Client: My target is ribosomal protein bL25 from Blochmanniella floridana: MLIIKAILRTEIKKSITRKIRKNGGCPAVIYNKNKSPNINVQLSNKDLSHPENVHYFLKNNKVQILINNEFTITAKIQDVQYHPYKSNIIHIDFIHITTQSRS

My starting antibody Fv is: VH: EVQLVQSGAEVKKPGASVKVSCKASGYNILDFIFHWVRQAPGQGLEWIGGIFPVLGAAKYRQKFQGRVTMTADTSTSTVYMELSSLRSEDTAVYYCAREGAPDDPFSPYLFPDVWGQGTLVTVSS VL: DVQVTQSPSSLSASVGDRVTITCRSSQSLRYSDGIDLLSWYLHKPGKAPQLLIYEDNRRYSGVPDRFSGSGSGTDFTLTISSLQPEDFATYYCMQYAYSPPTFGQGTKVEIK

Structure prediction before any mutation:
Amino acid sequence: MLIIKAILRTEIKKSITRKIRKNGGCPAVIYNKNKSPNINVQLSNKDLSHPENVHYFLKNNKVQILINNEFTITAKIQDVQYHPYKSNIIHIDFIHITTQSRS
Amino acid sequence: EVQLVQSGAEVKKPGASVKVSCKASGYNILDFIFHWVRQAPGQGLEWIGGIFPVLGAAKYRQKFQGRVTMTADTSTSTVYMELSSLRSEDTAVYYCAREGAPDDPFSPYLFPDVWGQGTLVTVSS
Amino acid sequence: DVQVTQSPSSLSASVGDRVTITCRSSQSLRYSDGIDLLSWYLHKPGKAPQLLIYEDNRRYSGVPDRFSGSGSGTDFTLTISSLQPEDFATYYCMQYAYSPPTFGQGTKVEIK
């Protein structure tokens, strides 16, 4: 199962998401199913576009997300948005499935 | 203004437990990861563990596994660390710290930037 | 665990001196895009640690420009270009590239 590195972000404004993309990042949201708030992260486009990884980014595929090099979750890809005329990913929505216990 | 305010000093006997509180003000604790770090007399800083409140998940350094529990209470904006089976070697100042939220959105958020004032826990017979 | 080792353990200096402190990691701390995940803290007795430098060479908000960091994945240096009275403290490096994060043993900077 693919492990994707993610960095928490607290700013979700449009100007910040543009800066993230300009600097080689990809904004993403991890949706929690029940009562928990969403988790806003950024991913690296280098990791997303790596030839070995590119086929994992399909709706309903499961991935592991390593958040801030500390916490790992299993998530399902809900949606992937691509740039209209480039092949790069500009946003990903995930659904949180499980938190890795035994941390 | 961002602050972490910790509970007061405690004196404990060997074998007891201590629960240190760390109250956050100025932000939602569900958006951050928190760390606990201690300094024994004459020693350096030692990481104990961390908690990610939105996931309800904690990670502990192996030497503390089984003796430490970290929890969070969002209704009071407070994170806790409980250390059980206390020994004299556990005498230390205990700090909570929030993982960084720097001005640069591309910085990894593993570095603690806001620290509590510390809580002295003394374990003596 | 990844080990980080500081040198020296202590030093004596006068106001105005240039001070250098080194930190060596047992493994490369290089993250994606060539960023080294090492920070420097200042710690005074009875006070909370203060973040000075993160990502090897980036000053935290409000930190004076006399503090600078440099490094090469495994070898890192904190430099204080002109020591001030408030800079007498113990300094720690910390790696956060690997779990668990680990601190150096500290460098005490004392007034001569």

Where does it sit?

Consultant: Every structure and binding change here is a computed prediction, not an observation. H: and L: mark the heavy and light chains, each numbered sequentially; target residues have no prefix.

H:I33, H:F52, H:V54 and H:L55 cover a hydrophobic patch including L8, P37, I39, I67 and F71. CDR-H3 stretches from the helix carrying K19 and I20, across I7, to the polar N68, N69 and E70. Each trial mutates the template, the best design so far.

Client: Is H:V54K/H:P105N/L:L37H likely to gain or lose affinity?

Consultant: Neither; predicted affinity holds. H:K54 forms a salt bridge with E11 and L:H37 hydrogen-bonds to N69, but H:N105 loses proline's fit against I16 and the backbone bond to Q42. The pose shifts, and gains may offset losses.

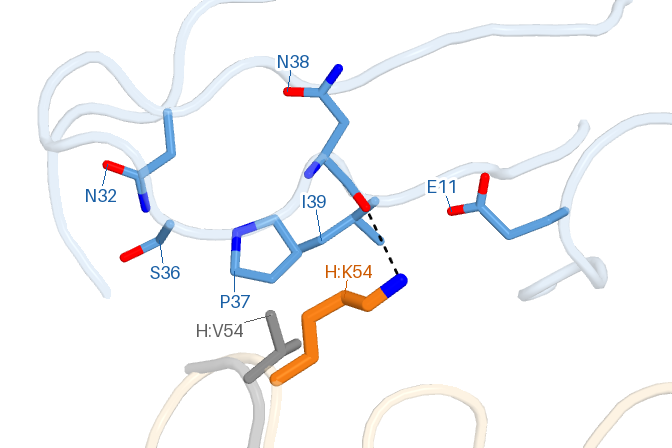
H:V54K near E11, P37 and I39, with the old side chain gray, the new orange and target residues blue. Here and below, any dashes link polar atoms that lie close in one sampled model; the text counts only contacts that most of the models share.

Client: True or false: H:Y109S binds less well than the template.

Consultant: False; it is predicted to bind about as well. Serine trades the ring's contact with I7 for a hydrogen bond to the L8 backbone, so the ring seems dispensable.

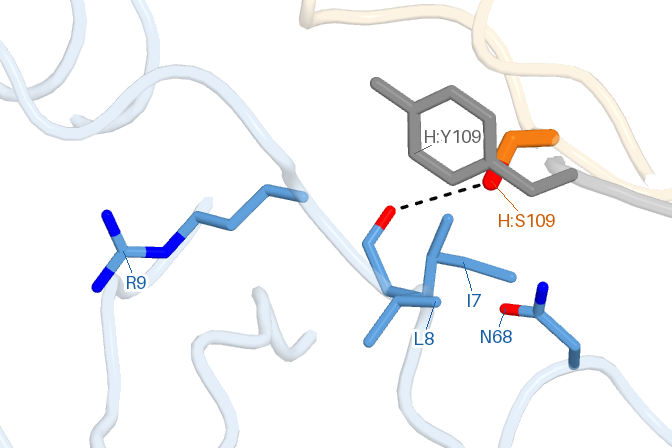
H:Y109S beside I7, L8 and N68.

Client: Does H:V54Q/H:A58I/H:P108I weaken or strengthen the grip?

Consultant: It weakens the modelled grip. H:Q54 bonds to the P37 backbone, but H:I58 only grazes the target and H:I108 loses proline's packing against I7. The pose shifts, parting H:F52 from I67. No single mutation can be blamed.

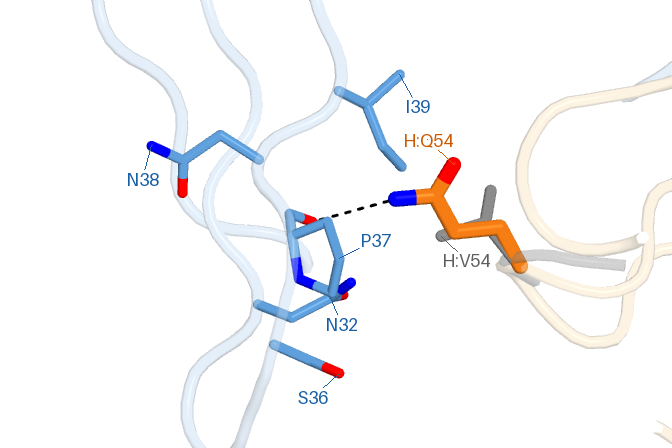
H:V54Q beside P37 and I39.

Client: Would H:F52L/H:F106P/H:Y109S bind better or worse?

Consultant: About the same, by prediction. The smaller H:L52 keeps I67 and F71 but loses L8. H:P106 leaves the helix for a surface around Q42, and H:S109 hydrogen-bonds to N68.

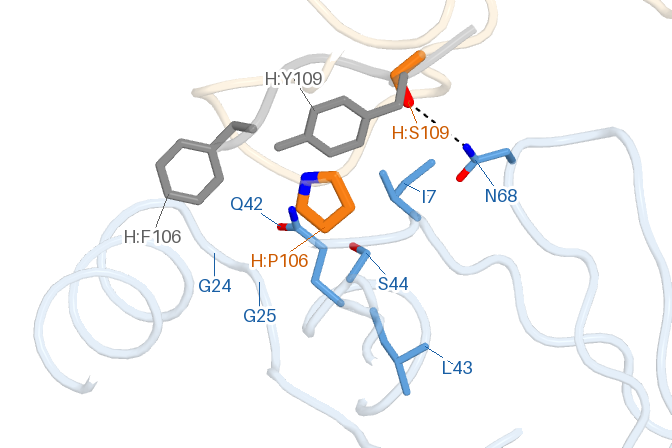
H:F106P/H:Y109S near Q42, S44 and N68, with the old binder overlaid on the new pose.

Client: Assess whether H:P105S gains or loses affinity.

Consultant: It is expected to lose affinity. Proline rests against I16 and bonds through its backbone to Q42; serine holds neither, and the pose moves. The rigid ring may both supply packing and shape the loop.

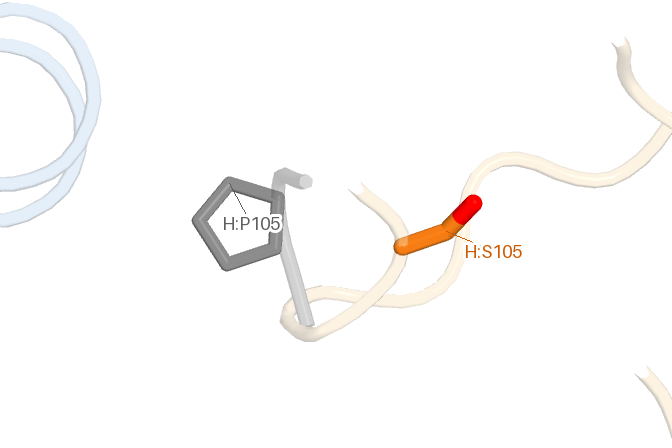
H:P105S, with the old binder overlaid on the new pose.

Client: True or false: H:I51W/H:E99Y/H:F106T weakens binding.

Consultant: False; computed binding holds. H:W51, like isoleucine, only brushes F71. H:Y99 gives up a hydrogen bond to N68 but removes a negative charge near E70, possibly an even trade. H:T106 keeps K19 while losing I20 and N23.

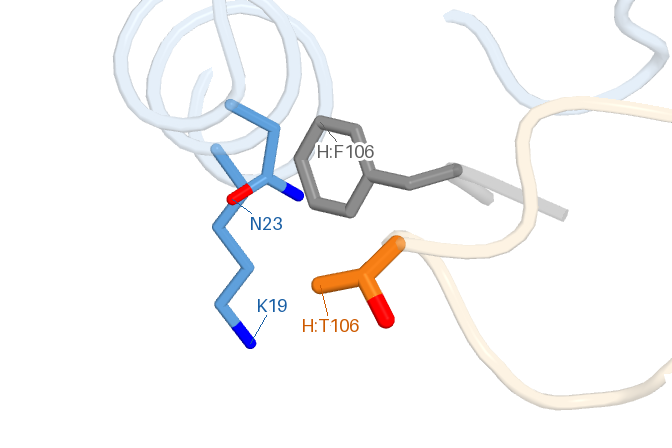
H:F106T near K19 and N23, with the old binder overlaid on the new pose.

Client: What does H:L110Y do to the grip?

Consultant: It strengthens the predicted grip and becomes the template. Leucine lies against N68, N69 and E70; tyrosine keeps the first two. A ring with a polar tip may suit these amides better, though the contacts alone don't explain the gain.

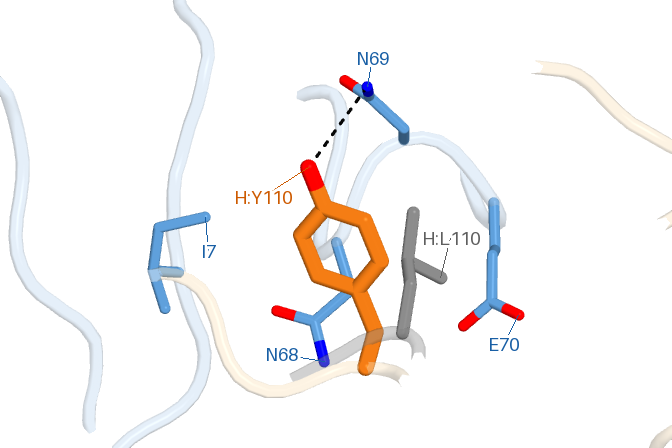
H:L110Y beside N68, N69 and E70.

Client: Would H:V54W/H:P105Q/H:Y110S bind better or worse than that template?

Consultant: Neither, in the model. H:W54 spreads from I39 onto I30, N32 and H96, perhaps compensating as H:Q105 lets go of the helix and Q42. H:S110 replaces ring packing with a hydrogen bond to N68.

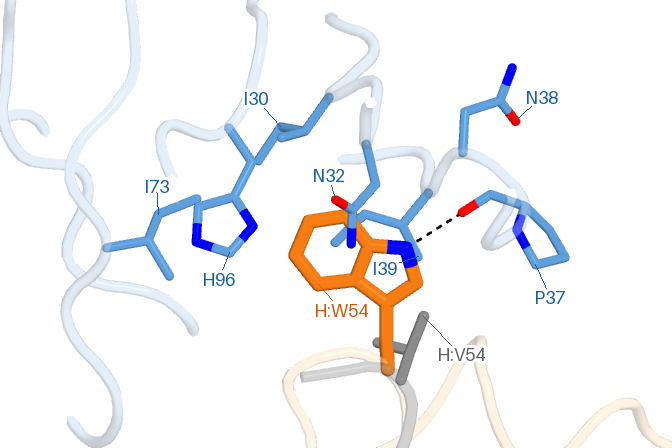
H:V54W among I30, N32, I39 and H96.

Client: Is H:D31M likely to gain or lose affinity?

Consultant: Predicted affinity probably holds. Aspartate skims L8 and T10, whereas methionine settles against P37 and I39. Neighbouring H:F32 loses T10, however, which may cancel the benefit.

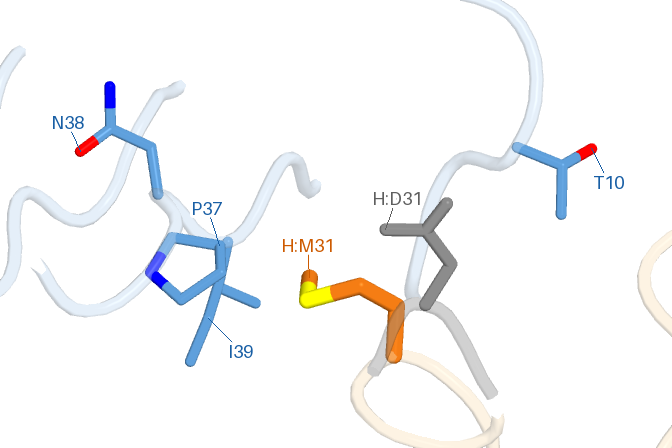
H:D31M near T10, P37 and I39.

Client: True or false: H:A101S binds less well.

Consultant: True, though the predicted loss is slight. Neither residue makes lasting contact, so the effect may be indirect: H:E99 loses its bond to N68, and H:F106 its packing against N23.

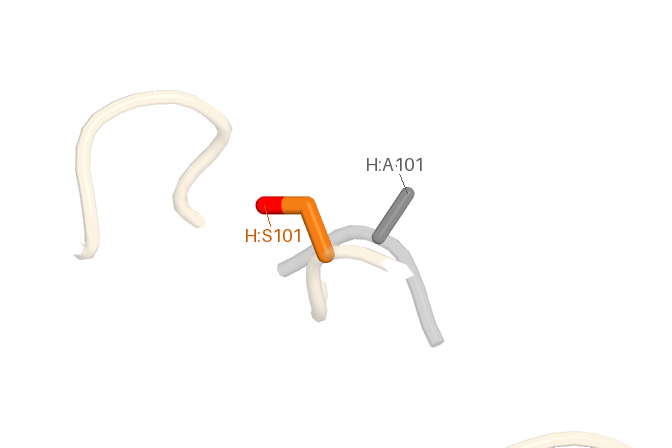
Close-up of H:A101S.

Client: Does H:F32Y/H:P108G/H:Y109S loosen or tighten the grip?

Consultant: It tightens the modelled grip slightly, and all three mutations carry forward. H:Y32 stays against T10, while H:G108 and H:S109 largely release I7. Elsewhere H:V54 regains P37 and H:Q65 bonds to the S103 backbone. The source of the gain is unclear.

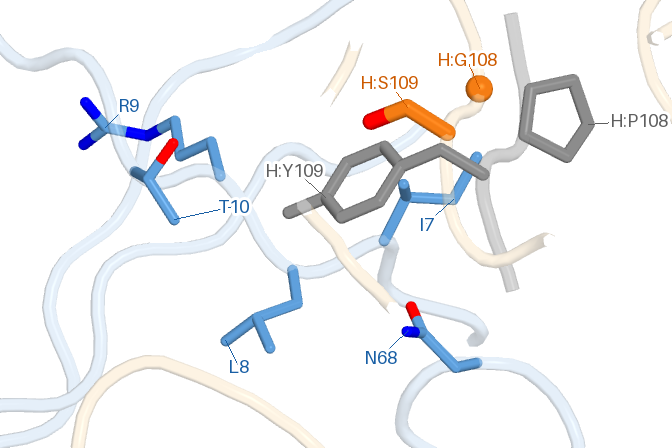
H:P108G/H:Y109S near I7, L8 and N68.

Client: Would H:F106P/H:S107R/L:P101F bind better or worse?

Consultant: Better, by prediction, making it the template. H:F106 by now only grazes N23, whereas H:P106 sits against I7 and makes a backbone bond to Q42. H:R107 loses serine's faint touch on Q42. L:F101 presses on E70, which proline scarcely reaches, and H:Y110 gains a bond to the L8 backbone. This closer fit may explain the improvement, but no mutation is isolated.

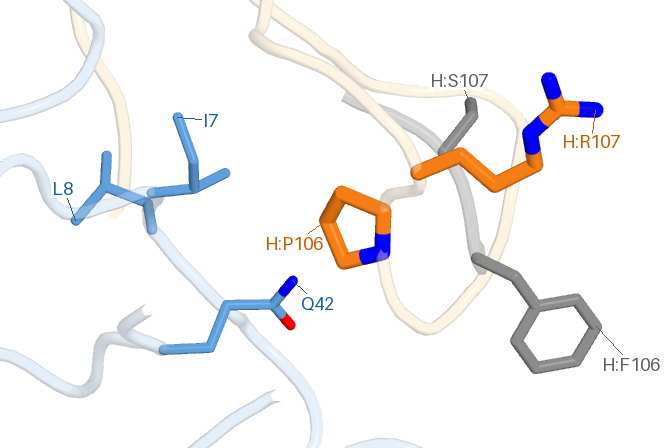
H:F106P/H:S107R near I7, L8 and Q42, with the old binder overlaid on the new pose.

Client: Assess the affinity of H:L30Y/H:Y32S/H:K59I.

Consultant: It is expected to fall. H:Y30 keeps P37, but H:S32 loses T10. H:I59 touches more of the target than lysine, yet its side chain cannot hydrogen-bond to the E70 backbone. Either loss could matter.

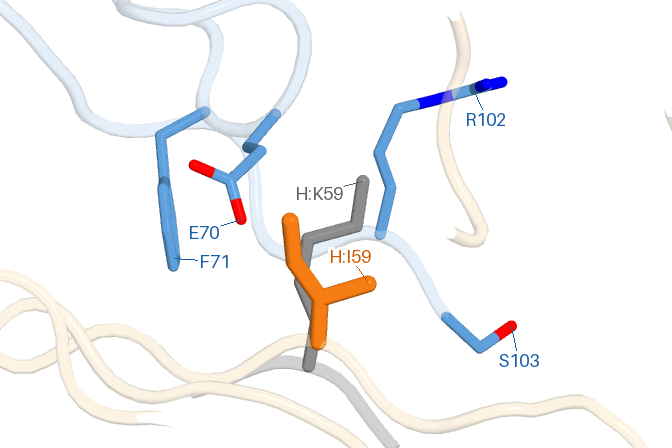
H:K59I beside E70, F71, R102 and S103.

Client: True or false: H:D31G/H:K59F/L:Y31W binds less well than the template.

Consultant: True, as modelled. H:G31 remains peripheral, and L:W31 adds packing against K5 and I7. H:F59 lies against E70 and F71 without lysine's hydrogen bond, while H:Y32 loses T10 and L:A97 its bond to N69. The extra aromatic contact apparently cannot compensate.

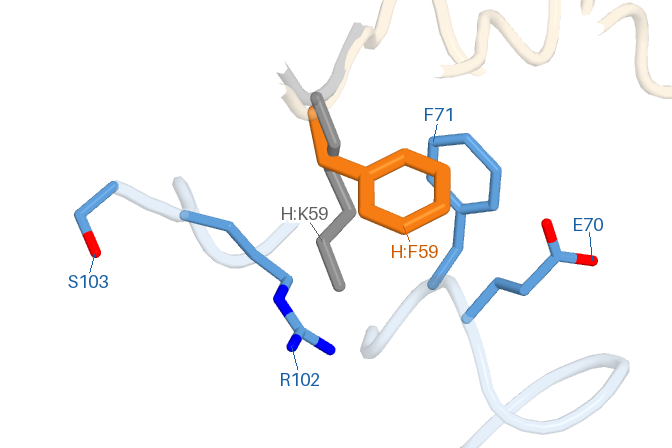
H:K59F beside E70, F71 and R102.

Client: On this template, does H:P105S weaken or strengthen the grip?

Consultant: It slightly weakens the predicted grip. Proline now rests against K19 and I20, and serine again finds no stable partner. New hydrogen bonds from H:D103 to T10 may soften the loss.

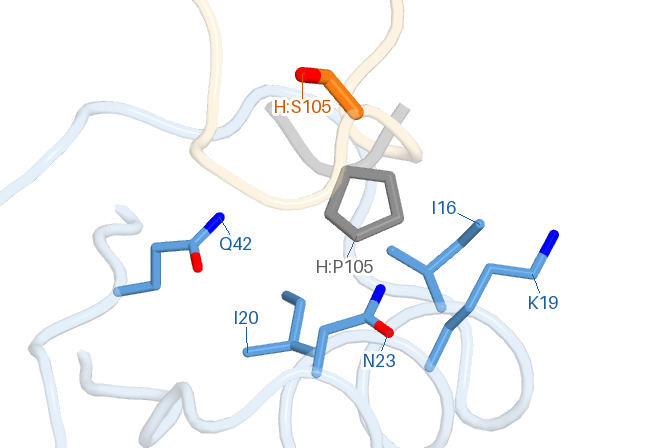
H:P105S near I16, K19 and I20.

Client: Which design comes out best?

Consultant: The one carrying H:F32Y/H:F106P/H:S107R/H:P108G/H:Y109S/H:L110Y/L:P101F. It is predicted to bind far better than the start, with a confidently modelled interface: VH: EVQLVQSGAEVKKPGASVKVSCKASGYNILDYIFHWVRQAPGQGLEWIGGIFPVLGAAKYRQKFQGRVTMTADTSTSTVYMELSSLRSEDTAVYYCAREGAPDDPPRGSYFPDVWGQGTLVTVSS VL: DVQVTQSPSSLSASVGDRVTITCRSSQSLRYSDGIDLLSWYLHKPGKAPQLLIYEDNRRYSGVPDRFSGSGSGTDFTLTISSLQPEDFATYYCMQYAYSPFTFGQGTKVEIK

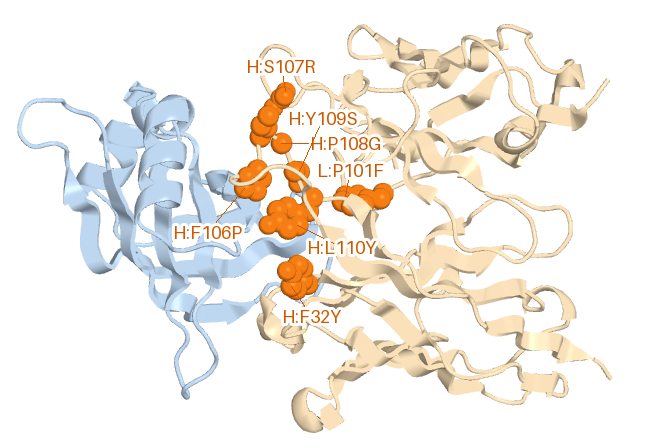
The final complex, with the target pale blue, the binder pale orange and mutated side chains as orange spheres.

Client: What does this target want from a binder?

Consultant: The predictions favor hydrophobic side chains at H:I33, H:F52 and H:L55, covering L8, I39, I67 and F71. In CDR-H3, single mutations support tyrosine at H:110, beside N68, and proline at H:105, against the helix. H:P106 on I7, L:F101 on E70 and small residues at H:108 and H:109 appear in gains only as parts of combinations.

Around N68 to E70, the favored design keeps hydrogen bonds from H:H35, H:K59, H:E99 and the L:A97 backbone. The predictions argue against serine at H:105 and, mildly, at H:101. Hydrophobic replacements for H:K59 also look unfavorable, though both come with other mutations. Extra contact alone, as with H:D31M, need not improve predicted binding.